Q: The target is an acyl carrier protein from Naviculales, and the binder is a nanobody of 122 residues. Which surfaces meet in the starting design?
Target sequence: MFSAARLVASRVATRATSHAIMGALRPPPPSLAYTMRHFSAPPAFLDPAEVLDRIVTVVKNFDQVDPAKVNPAVKFADDLGLDSLDIVEVVMAIEDEFAIEIPDQEADKMSSIADAVEYISTHPMAK
Starting binder sequence: QVQLVESGGGLVQAGASLRLSCAASGSTSGAFILGNGWYRQAPGKQRELVAAIFFSTKRINYADSVKGRFTISRDRAKNMVYLQMNSLKPEDTAVYYCNFYSFEDFSSDRSWGQGTQVTVSS

This is the structural model for those sequences.
Amino acid sequence: MFSAARLVASRVATRATSHAIMGALRPPPPSLAYTMRHFSAPPAFLDPAEVLDRIVTVVKNFDQVDPAKVNPAVKFADDLGLDSLDIVEVVMAIEDEFAIEIPDQEADKMSSIADAVEYISTHPMAK
Amino acid sequence: QVQLVESGGGLVQAGASLRLSCAASGSTSGAFILGNGWYRQAPGKQRELVAAIFFSTKRINYADSVKGRFTISRDRAKNMVYLQMNSLKPEDTAVYYCNFYSFEDFSSDRSWGQGTQVTVSS
């Protein structure tokens, strides 16, 4: 079920501000809720090195994954031994980590960490 | 372990061009490398990403401040990455660094080279 990441992303945006002041009554002040005022989405792209590190961490956290085998070149199925359901769960975890939704057509193409890094690094709304 | 050597910096006047080079040596041939990024750090500022290239798809991203003026490119035969900088402005003054996107080099202990100084006078 891909929609679990969508539900979490909605709550994460609210929870990430902990003060829930995105709709504050005042003009947007410099506050924790407005760290996004630094335009976390509008900058051209996330640093691919940061994206790589975050995705590697997500993939290493899966119980089925041997952390010693994780590198950007490995294929989820062929090299990490993940089945179709495992890969769906990996993609959902990536969606949650970066607060986006990955269309099924793009998710189906995402067979390696390298594929994921490139997709996220070029996504205009990834956080 | 990959060793990076940045070169091509210098002192130029506003409006001039420079081409920076990034040479990789050591064990790059054995490691999977997704791509390369150029970064810069001006005095008193944080290091910022300037341009990135992904080798597999050849996609390229630029920071907004350099888009249209800077071009990143790769010479695969020479294992070199370049940053062509045109229409240089005083605000481009910084030490420029390159880094390869590989698993071993992009862990939390990422090593930086000495960089190459670019100074643009008005």

A: Residues are numbered sequentially along each chain, not by an antibody scheme. The structures and binding effects discussed here are all computed; none has been measured. In the starting model, the nanobody covers a groove on the target lined by two helices, one holding P48, A49 and L52, the other A114, V117, E118, S121 and T122. Loops add F45 and D47 on one side and N71, P72 and A73 on the other. The site is thus mostly greasy, with acidic D47 and E118 among the nonpolar residues. All three CDRs of the binder take part, with help from framework residues such as Y39, which hydrogen-bonds to target D47.

Q: Start with the mutant F32Y/Y101R/R110K, which has one edit in CDR1 and two in CDR3. Is it deleterious to binding of the target?

A: Yes, it is predicted to be deleterious, so the baseline stays. In the baseline, binder F32 lies against target P72 and A73, Y101 covers P48 and A49, and R110 forms a salt bridge with D47 while touching A49. The mutant's own contacts can't be read, because the model doesn't place it reliably. One possible reason is that R101 puts a charge where an aromatic ring had covered nonpolar residues, but three edits came together and none can be blamed alone.

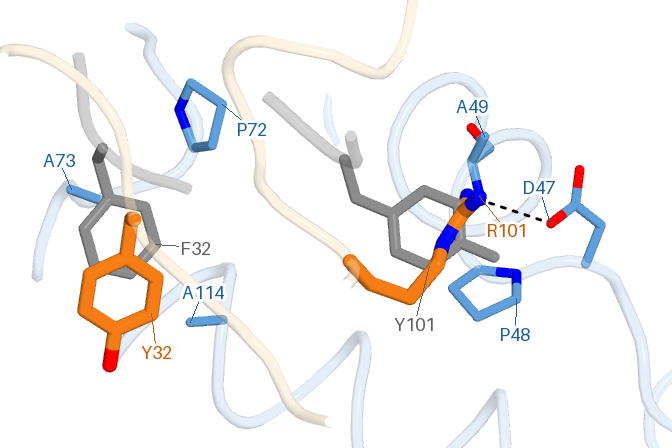
Binder edits F32Y and Y101R near target residues D47, P48, A49, P72, A73 and A114, with the old side chains in gray, the new ones in orange and the target in blue. These views use one predicted model apiece and draw its polar contacts as dashes; only those that persist from model to model count as bonds in the text.

Q: Now Y101L alone, in CDR3. Gain, loss or no change?

A: Loss, by prediction, and the baseline is kept. This is a clean test of the position. Y101 covers P48 and A49 at the start of a target helix. Leucine is also nonpolar, but it is smaller and has no aromatic ring, so it probably covers that patch less well. The mutant's pose is too uncertain to show which contacts survive.

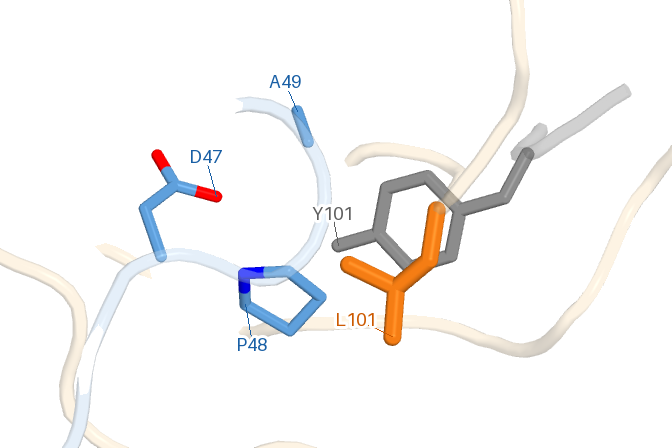
Binder edit Y101L beside target residues D47, P48 and A49.

Q: Could T57S/Y101V/R110K, one edit in CDR2 and two in CDR3, cost the binder some of its grip on the target?

A: Yes, the predicted grip loosens, and the baseline is unchanged. T57 hydrogen-bonds to target E118 and rests against it, Y101 covers P48 and A49, and R110 pairs with D47. Serine keeps the hydroxyl of threonine and lysine keeps the charge of arginine, so the sharpest change is at 101, where valine is much smaller than tyrosine. That makes Y101V a plausible cause, though the trial doesn't separate the three and the new contacts are unresolved.

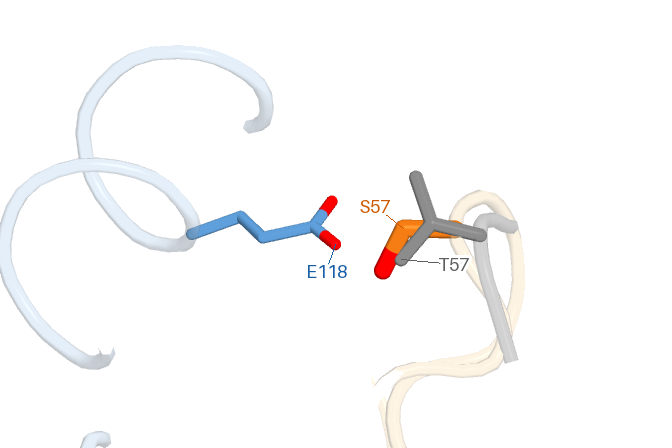
Binder edit T57S laid onto the earlier design's pose, beside target residue E118.

Q: Does the binder bind the target better with F103I/F106E, both in CDR3?

A: No, about the same in the prediction, so the pair isn't carried forward. F103 touches N71 and P72; I103 keeps both and adds L52 and V56. F106 had rested on L52, and E106 has no lasting contact with the target. Meanwhile, binder R110 swaps its salt bridge from D47 to D53. The gains and losses may simply offset each other: a nonpolar side chain suits the groove at 103, while a charged one finds no partner at 106.

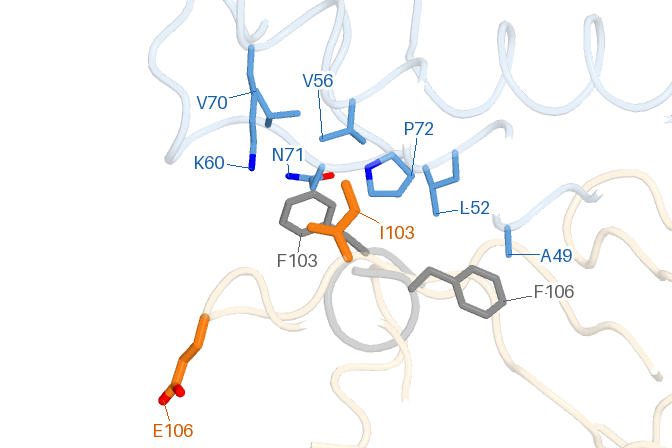
Binder edits F103I and F106E near target residues A49, L52, V56, K60, V70, N71 and P72.

Q: Is T57P/R110N, in CDR2 and CDR3, deleterious to binding of the target?

A: Yes, it is modelled as deleterious, and the baseline stands. Both edits strike at links to acidic target residues. Proline has no hydroxyl with which to replace T57's hydrogen bond to E118, and asparagine has no charge with which to replace R110's salt bridge to D47. Losing either could plausibly hurt, but the edits were made together and the mutant's pose isn't dependable enough to apportion the loss.

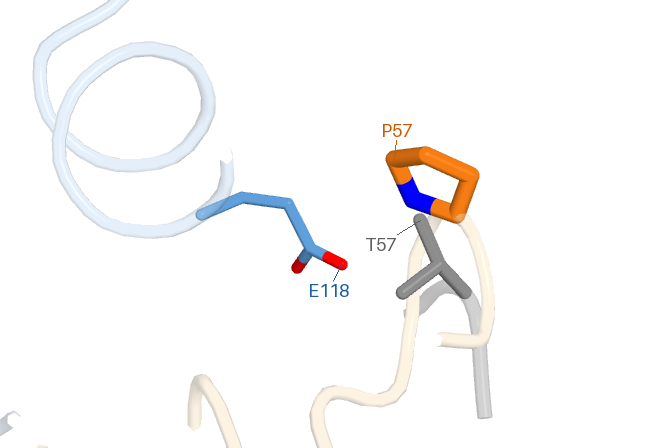
Binder edit T57P beside target residue E118.

Q: Gain, loss or no change from F32Y by itself, in CDR1?

A: No change is predicted, and the baseline keeps F32. The phenylalanine touches P72 and A73, while Y32 holds only A73. Elsewhere, binder F106 lets go of L52. Tyrosine keeps the aromatic ring and adds a hydroxyl, so it is a mild substitution. Even so, the contacts alone would suggest a small loss, and they don't explain why the prediction stays level.

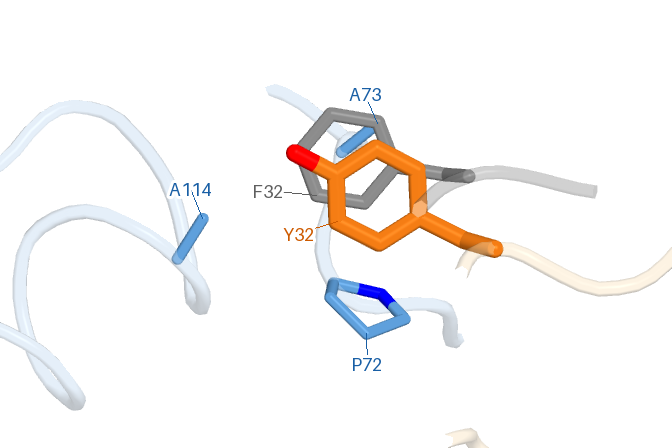
Binder edit F32Y near target residues P72, A73 and A114.

Q: Could F54R, in CDR2, cost the binder some of its grip?

A: Yes, the grip is expected to loosen, and the baseline is kept. F54 sits between the two target helices, against P48, E118 and S121. Arginine might seem suited to acidic E118, but it gives up the nonpolar ring that fills this spot, and the likely cost is burying a charge beside nonpolar neighbors. No trustworthy pose shows whether R54 reaches E118 at all.

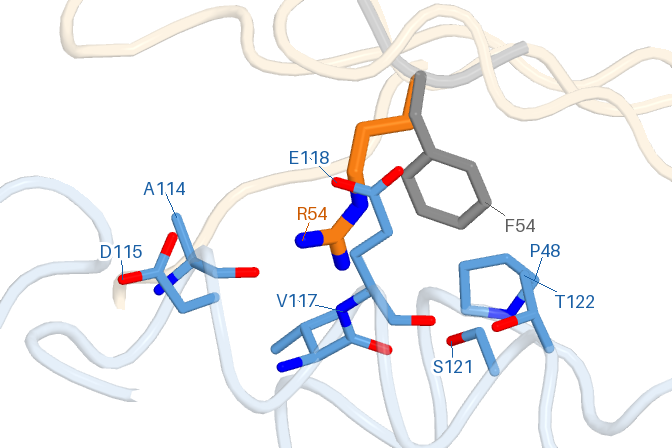
Binder edit F54R laid onto the earlier design's pose, near target residues P48, A114, D115, V117, E118, S121 and T122.

Q: Does the binder bind the target better with Y101N/F103V, both in CDR3?

A: No, worse, according to the prediction, so the baseline doesn't move. Y101 covers P48 and A49, and F103 covers N71 and P72, so both edits shrink an aromatic contact. Asparagine is also polar, a poor match for P48 and A49. That fits the loss seen with Y101L alone, but the share owed to F103V is unknown, and the mutant's contacts are unclear.

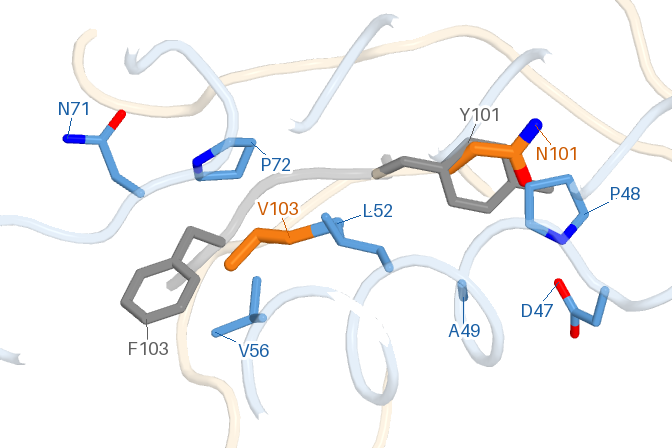
Binder edits Y101N and F103V near target residues D47, P48, A49, L52, V56, N71 and P72.

Q: Is S102W, again in CDR3, deleterious to binding of the target?

A: No, it is predicted to be neutral, and the baseline keeps serine. S102 only grazes L52, and W102, despite its large aromatic ring, does no more. Binder L34 also loses its contact with P72. Size at this position seems to buy nothing, probably because the side chain doesn't point into a pocket it could fill.

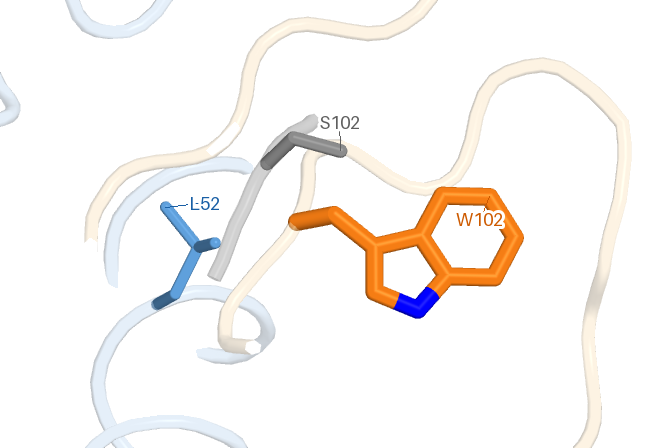
Binder edit S102W beside target residue L52.

Q: Gain, loss or no change from A52P/F54H, both in CDR2?

A: Loss, in the modelled ranking, with the baseline retained. A52 makes only slight contact with F45 and P48, while F54 rests firmly on P48, E118 and S121. Histidine is still aromatic but smaller and more polar than phenylalanine, which may weaken that nonpolar contact. Proline could also disturb the loop, so the two effects remain tangled, and the mutant has no reliable pose to settle the matter.

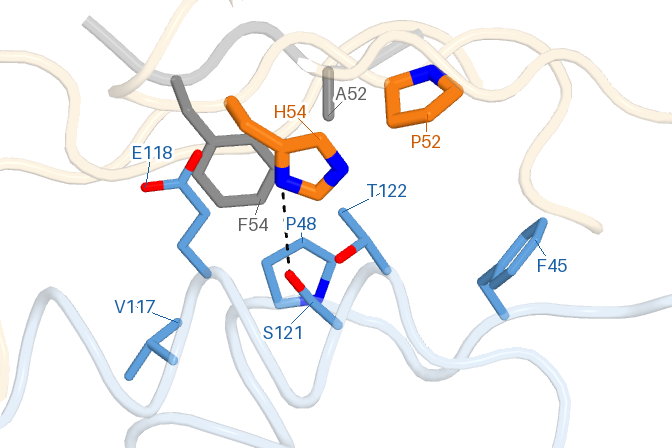
Binder edits A52P and F54H near target residues F45, P48, V117, E118, S121 and T122.

Q: Could F32Y/Y101L/F106G, one edit in CDR1 and two in CDR3, cost the binder some of its grip?

A: Yes, a looser grip is predicted, and the baseline remains. F32 touches P72 and A73, Y101 covers P48 and A49, and F106 meets L52. Of these edits, Y101L has already lowered predicted binding by itself and F32Y has left it level, so the leucine is the likelier source. The effect of F106G can't be isolated here, and the new contacts aren't resolved.

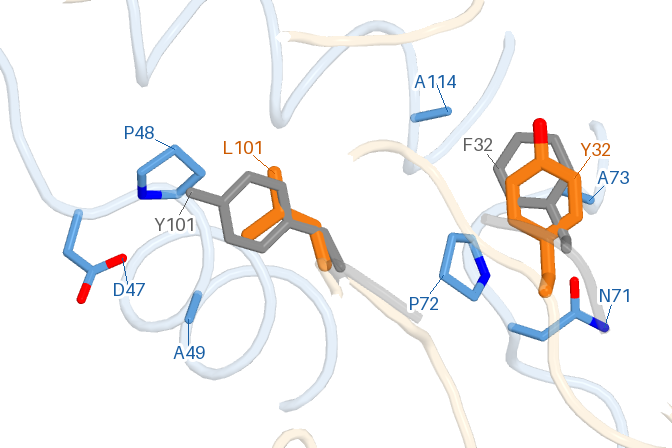
Binder edits F32Y and Y101L laid onto the earlier design's pose, near target residues D47, P48, A49, N71, P72, A73 and A114.

Q: Does the binder bind the target better with Y101R/S102F, neighbors in CDR3?

A: No, worse, as computed, and the baseline is unchanged. Y101 provides the contact with P48 and A49, whereas S102 hardly meets L52. The simplest reading is that arginine's charge is a poor substitute for tyrosine's ring on that nonpolar patch. S102F was not tested alone, however, and the model can't say with confidence where either new side chain goes.

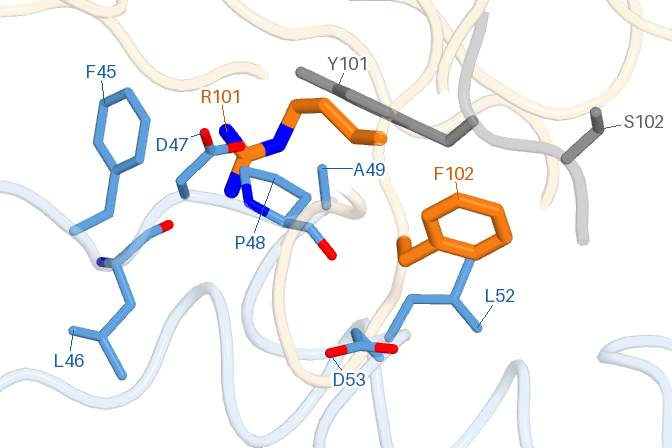
Binder edits Y101R and S102F laid onto the earlier design's pose, near target residues F45, L46, D47, P48, A49, L52 and D53.

Q: Is L34V/T57D, in CDR1 and CDR2, deleterious to binding of the target?

A: Yes, deleterious by prediction, so the baseline holds. L34 reaches L52, P72, A114 and V117, and valine is a shorter side chain for that span. T57 hydrogen-bonds to E118, and aspartate would set a negative charge next to a negative residue. That repulsion is a likely contributor, but the trial doesn't isolate it, and the mutant's contacts are not dependable.

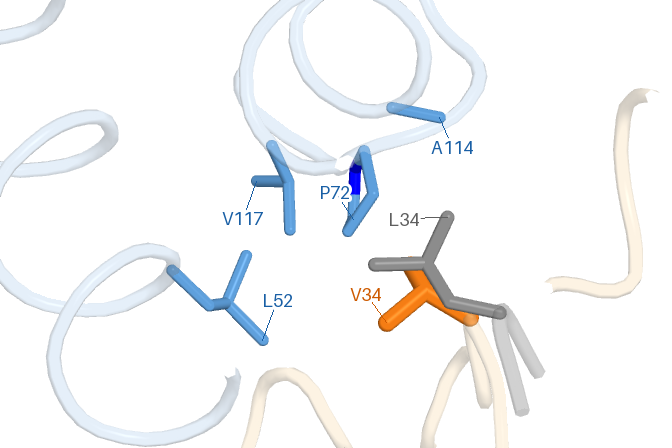
Binder edit L34V near target residues L52, P72, A114 and V117.

Q: Gain, loss or no change from S56K/F103W/F106G, one edit in CDR2 and two in CDR3?

A: Gain, in the prediction, and this mutant becomes the new baseline. S56 had no lasting contact; K56 forms a salt bridge with target D115, a match of opposite charges. W103 keeps F103's contacts with N71 and P72 and adds L52 and V56, as a larger aromatic side chain might. G106 gives up F106's hold on L52, and L34 loses L52 too, while binder S108 gains a hydrogen bond to D53. The credit belongs to the set, not to any one edit.

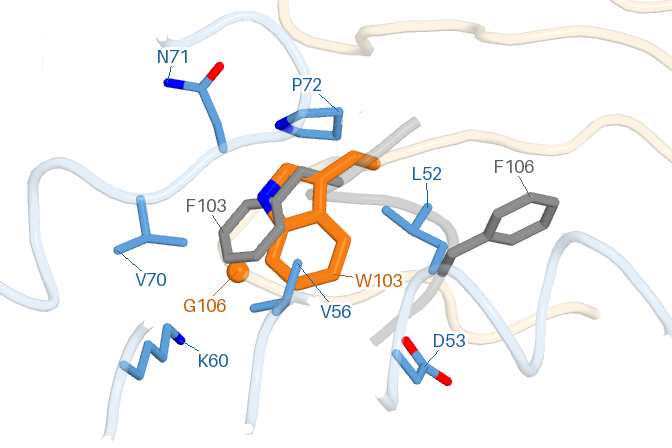
Binder edits F103W and F106G near target residues L52, D53, V56, K60, V70, N71 and P72.

Q: On that new baseline, could F54E, in CDR2, cost the binder some of its grip?

A: Yes, the predicted loss is large, and the baseline is kept. F54 still lies against P48, E118 and S121. Glutamate removes the nonpolar ring and brings a negative charge close to E118, so repulsion probably adds to the lost contact. The pose is uncertain, but this is a single edit, so the predicted harm can be assigned to it.

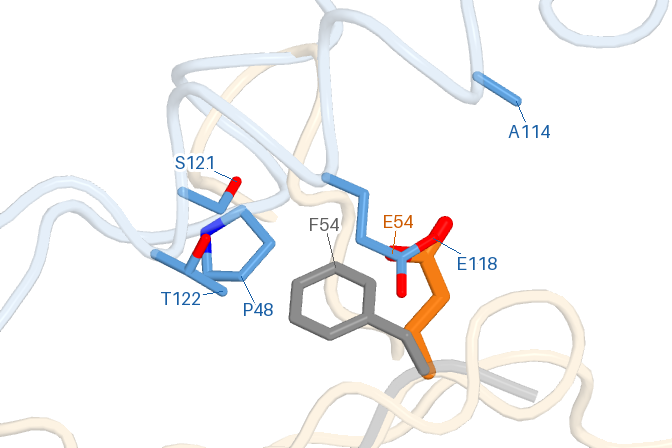
Binder edit F54E laid onto the earlier design's pose, near target residues P48, A114, E118, S121 and T122.

Q: Does the binder bind the target better with F32Y/I60T, in CDR1 and CDR2?

A: Yes, better, by prediction, and the pair joins the baseline. Y32 keeps P72 and A73 and adds A114. Position 60 has no lasting target contact with either isoleucine or threonine, so any help from T60 would have to be indirect. Binder L49 also gains contact with D47. F32Y alone made no difference on the earlier baseline, but that background was different, so the gain can't be assigned to either edit.

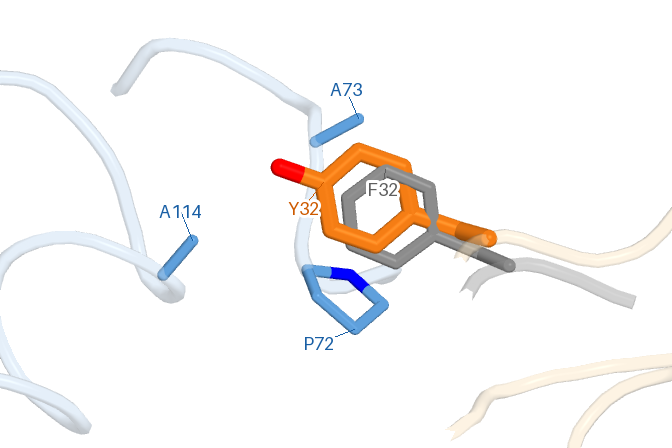
Binder edit F32Y near target residues P72, A73 and A114.

Q: Is Y32F/L34V/R59H, two edits in CDR1 and one in CDR2, deleterious to binding of the target?

A: Yes, strongly so in the prediction, and the baseline stays. F32 keeps all of Y32's contacts, with P72, A73 and A114, so the contacts give no reason to blame that edit. V34 loses A114 and only grazes P72 and V117, as a shorter side chain might. H59 touches T122 but no longer has R59's salt bridge with E118. The last two changes probably matter most, though their shares are unknown.

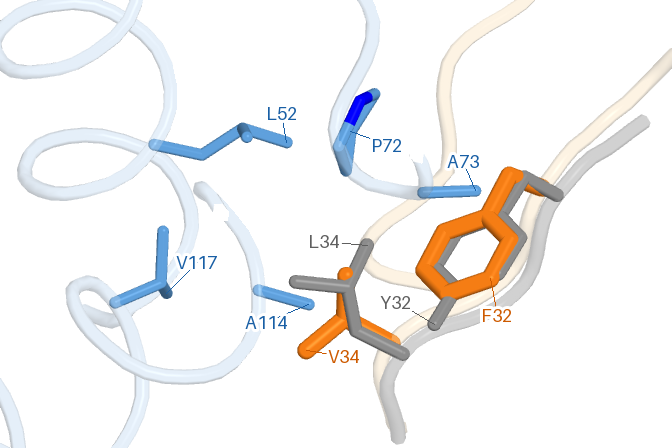
Binder edits Y32F and L34V near target residues L52, P72, A73, A114 and V117.

Q: Gain, loss or no change from S102G, in CDR3?

A: Gain, as predicted, and glycine enters the baseline. Like S102, G102 only skims L52, so the benefit doesn't come from a new contact of its own. Around it, Y32 trades A114 for N71, W103 trades L52 for V70, R59 adds contact with T122, and R110 drops A49. Glycine's small size may let the loop settle differently, but these mixed shifts don't clearly explain the gain.

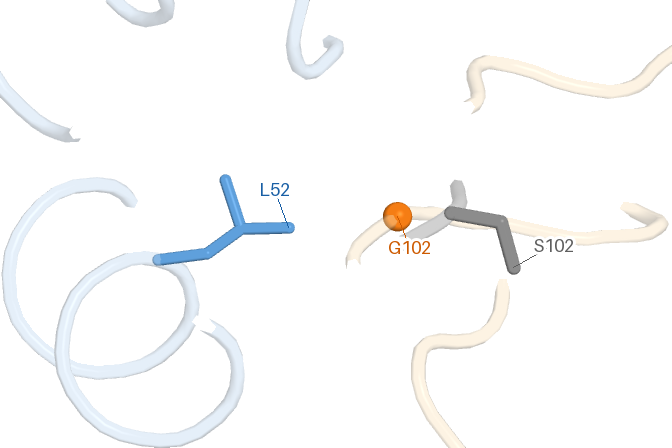
Binder edit S102G beside target residue L52.

Q: Which design is the overall best, then?

A: It is the last baseline, which carries F32Y, S56K, I60T, S102G, F103W and F106G. Its predicted binding is far better than the starting design's.
Final binder sequence: QVQLVESGGGLVQAGASLRLSCAASGSTSGAYILGNGWYRQAPGKQRELVAAIFFKTKRTNYADSVKGRFTISRDRAKNMVYLQMNSLKPEDTAVYYCNFYGWEDGSSDRSWGQGTQVTVSS

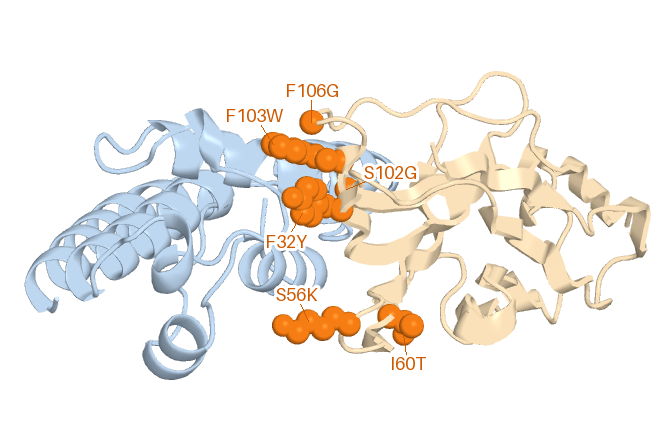
The whole final complex, with the target in pale blue, the binder in pale orange and the side chains that differ from the start as orange spheres.

Q: What does this target want from a binder?

A: The predictions favor large nonpolar or aromatic side chains over the groove, with charged and polar ones placed to meet its acidic residues. F54 is the clearest case: it lies against P48, E118, S121 and T122, and both arginine and glutamate are predicted to hurt when tried alone. Y101 should stay aromatic over P48 and A49; leucine alone lowers predicted binding, and every mutant with another residue there does worse. At 103, tryptophan appears in the best design, touching V56, V70, N71 and P72, though it was never tested alone. L34 seems worth keeping against P72, A114 and V117, since both mutants with valine there fare worse in company.

For the acidic residues, the favored partners are R110 for D47, R59 for E118 and K56 for D115, while T57 and S108 offer hydrogen bonds to E118 and D53. Most of this support comes from combined edits, so it is suggestive rather than settled. Position 32 tolerates phenylalanine or tyrosine, and 102 appears to prefer being small. What to avoid is a charge in place of the aromatic ring at 54 or 101, and above all a negative charge near E118.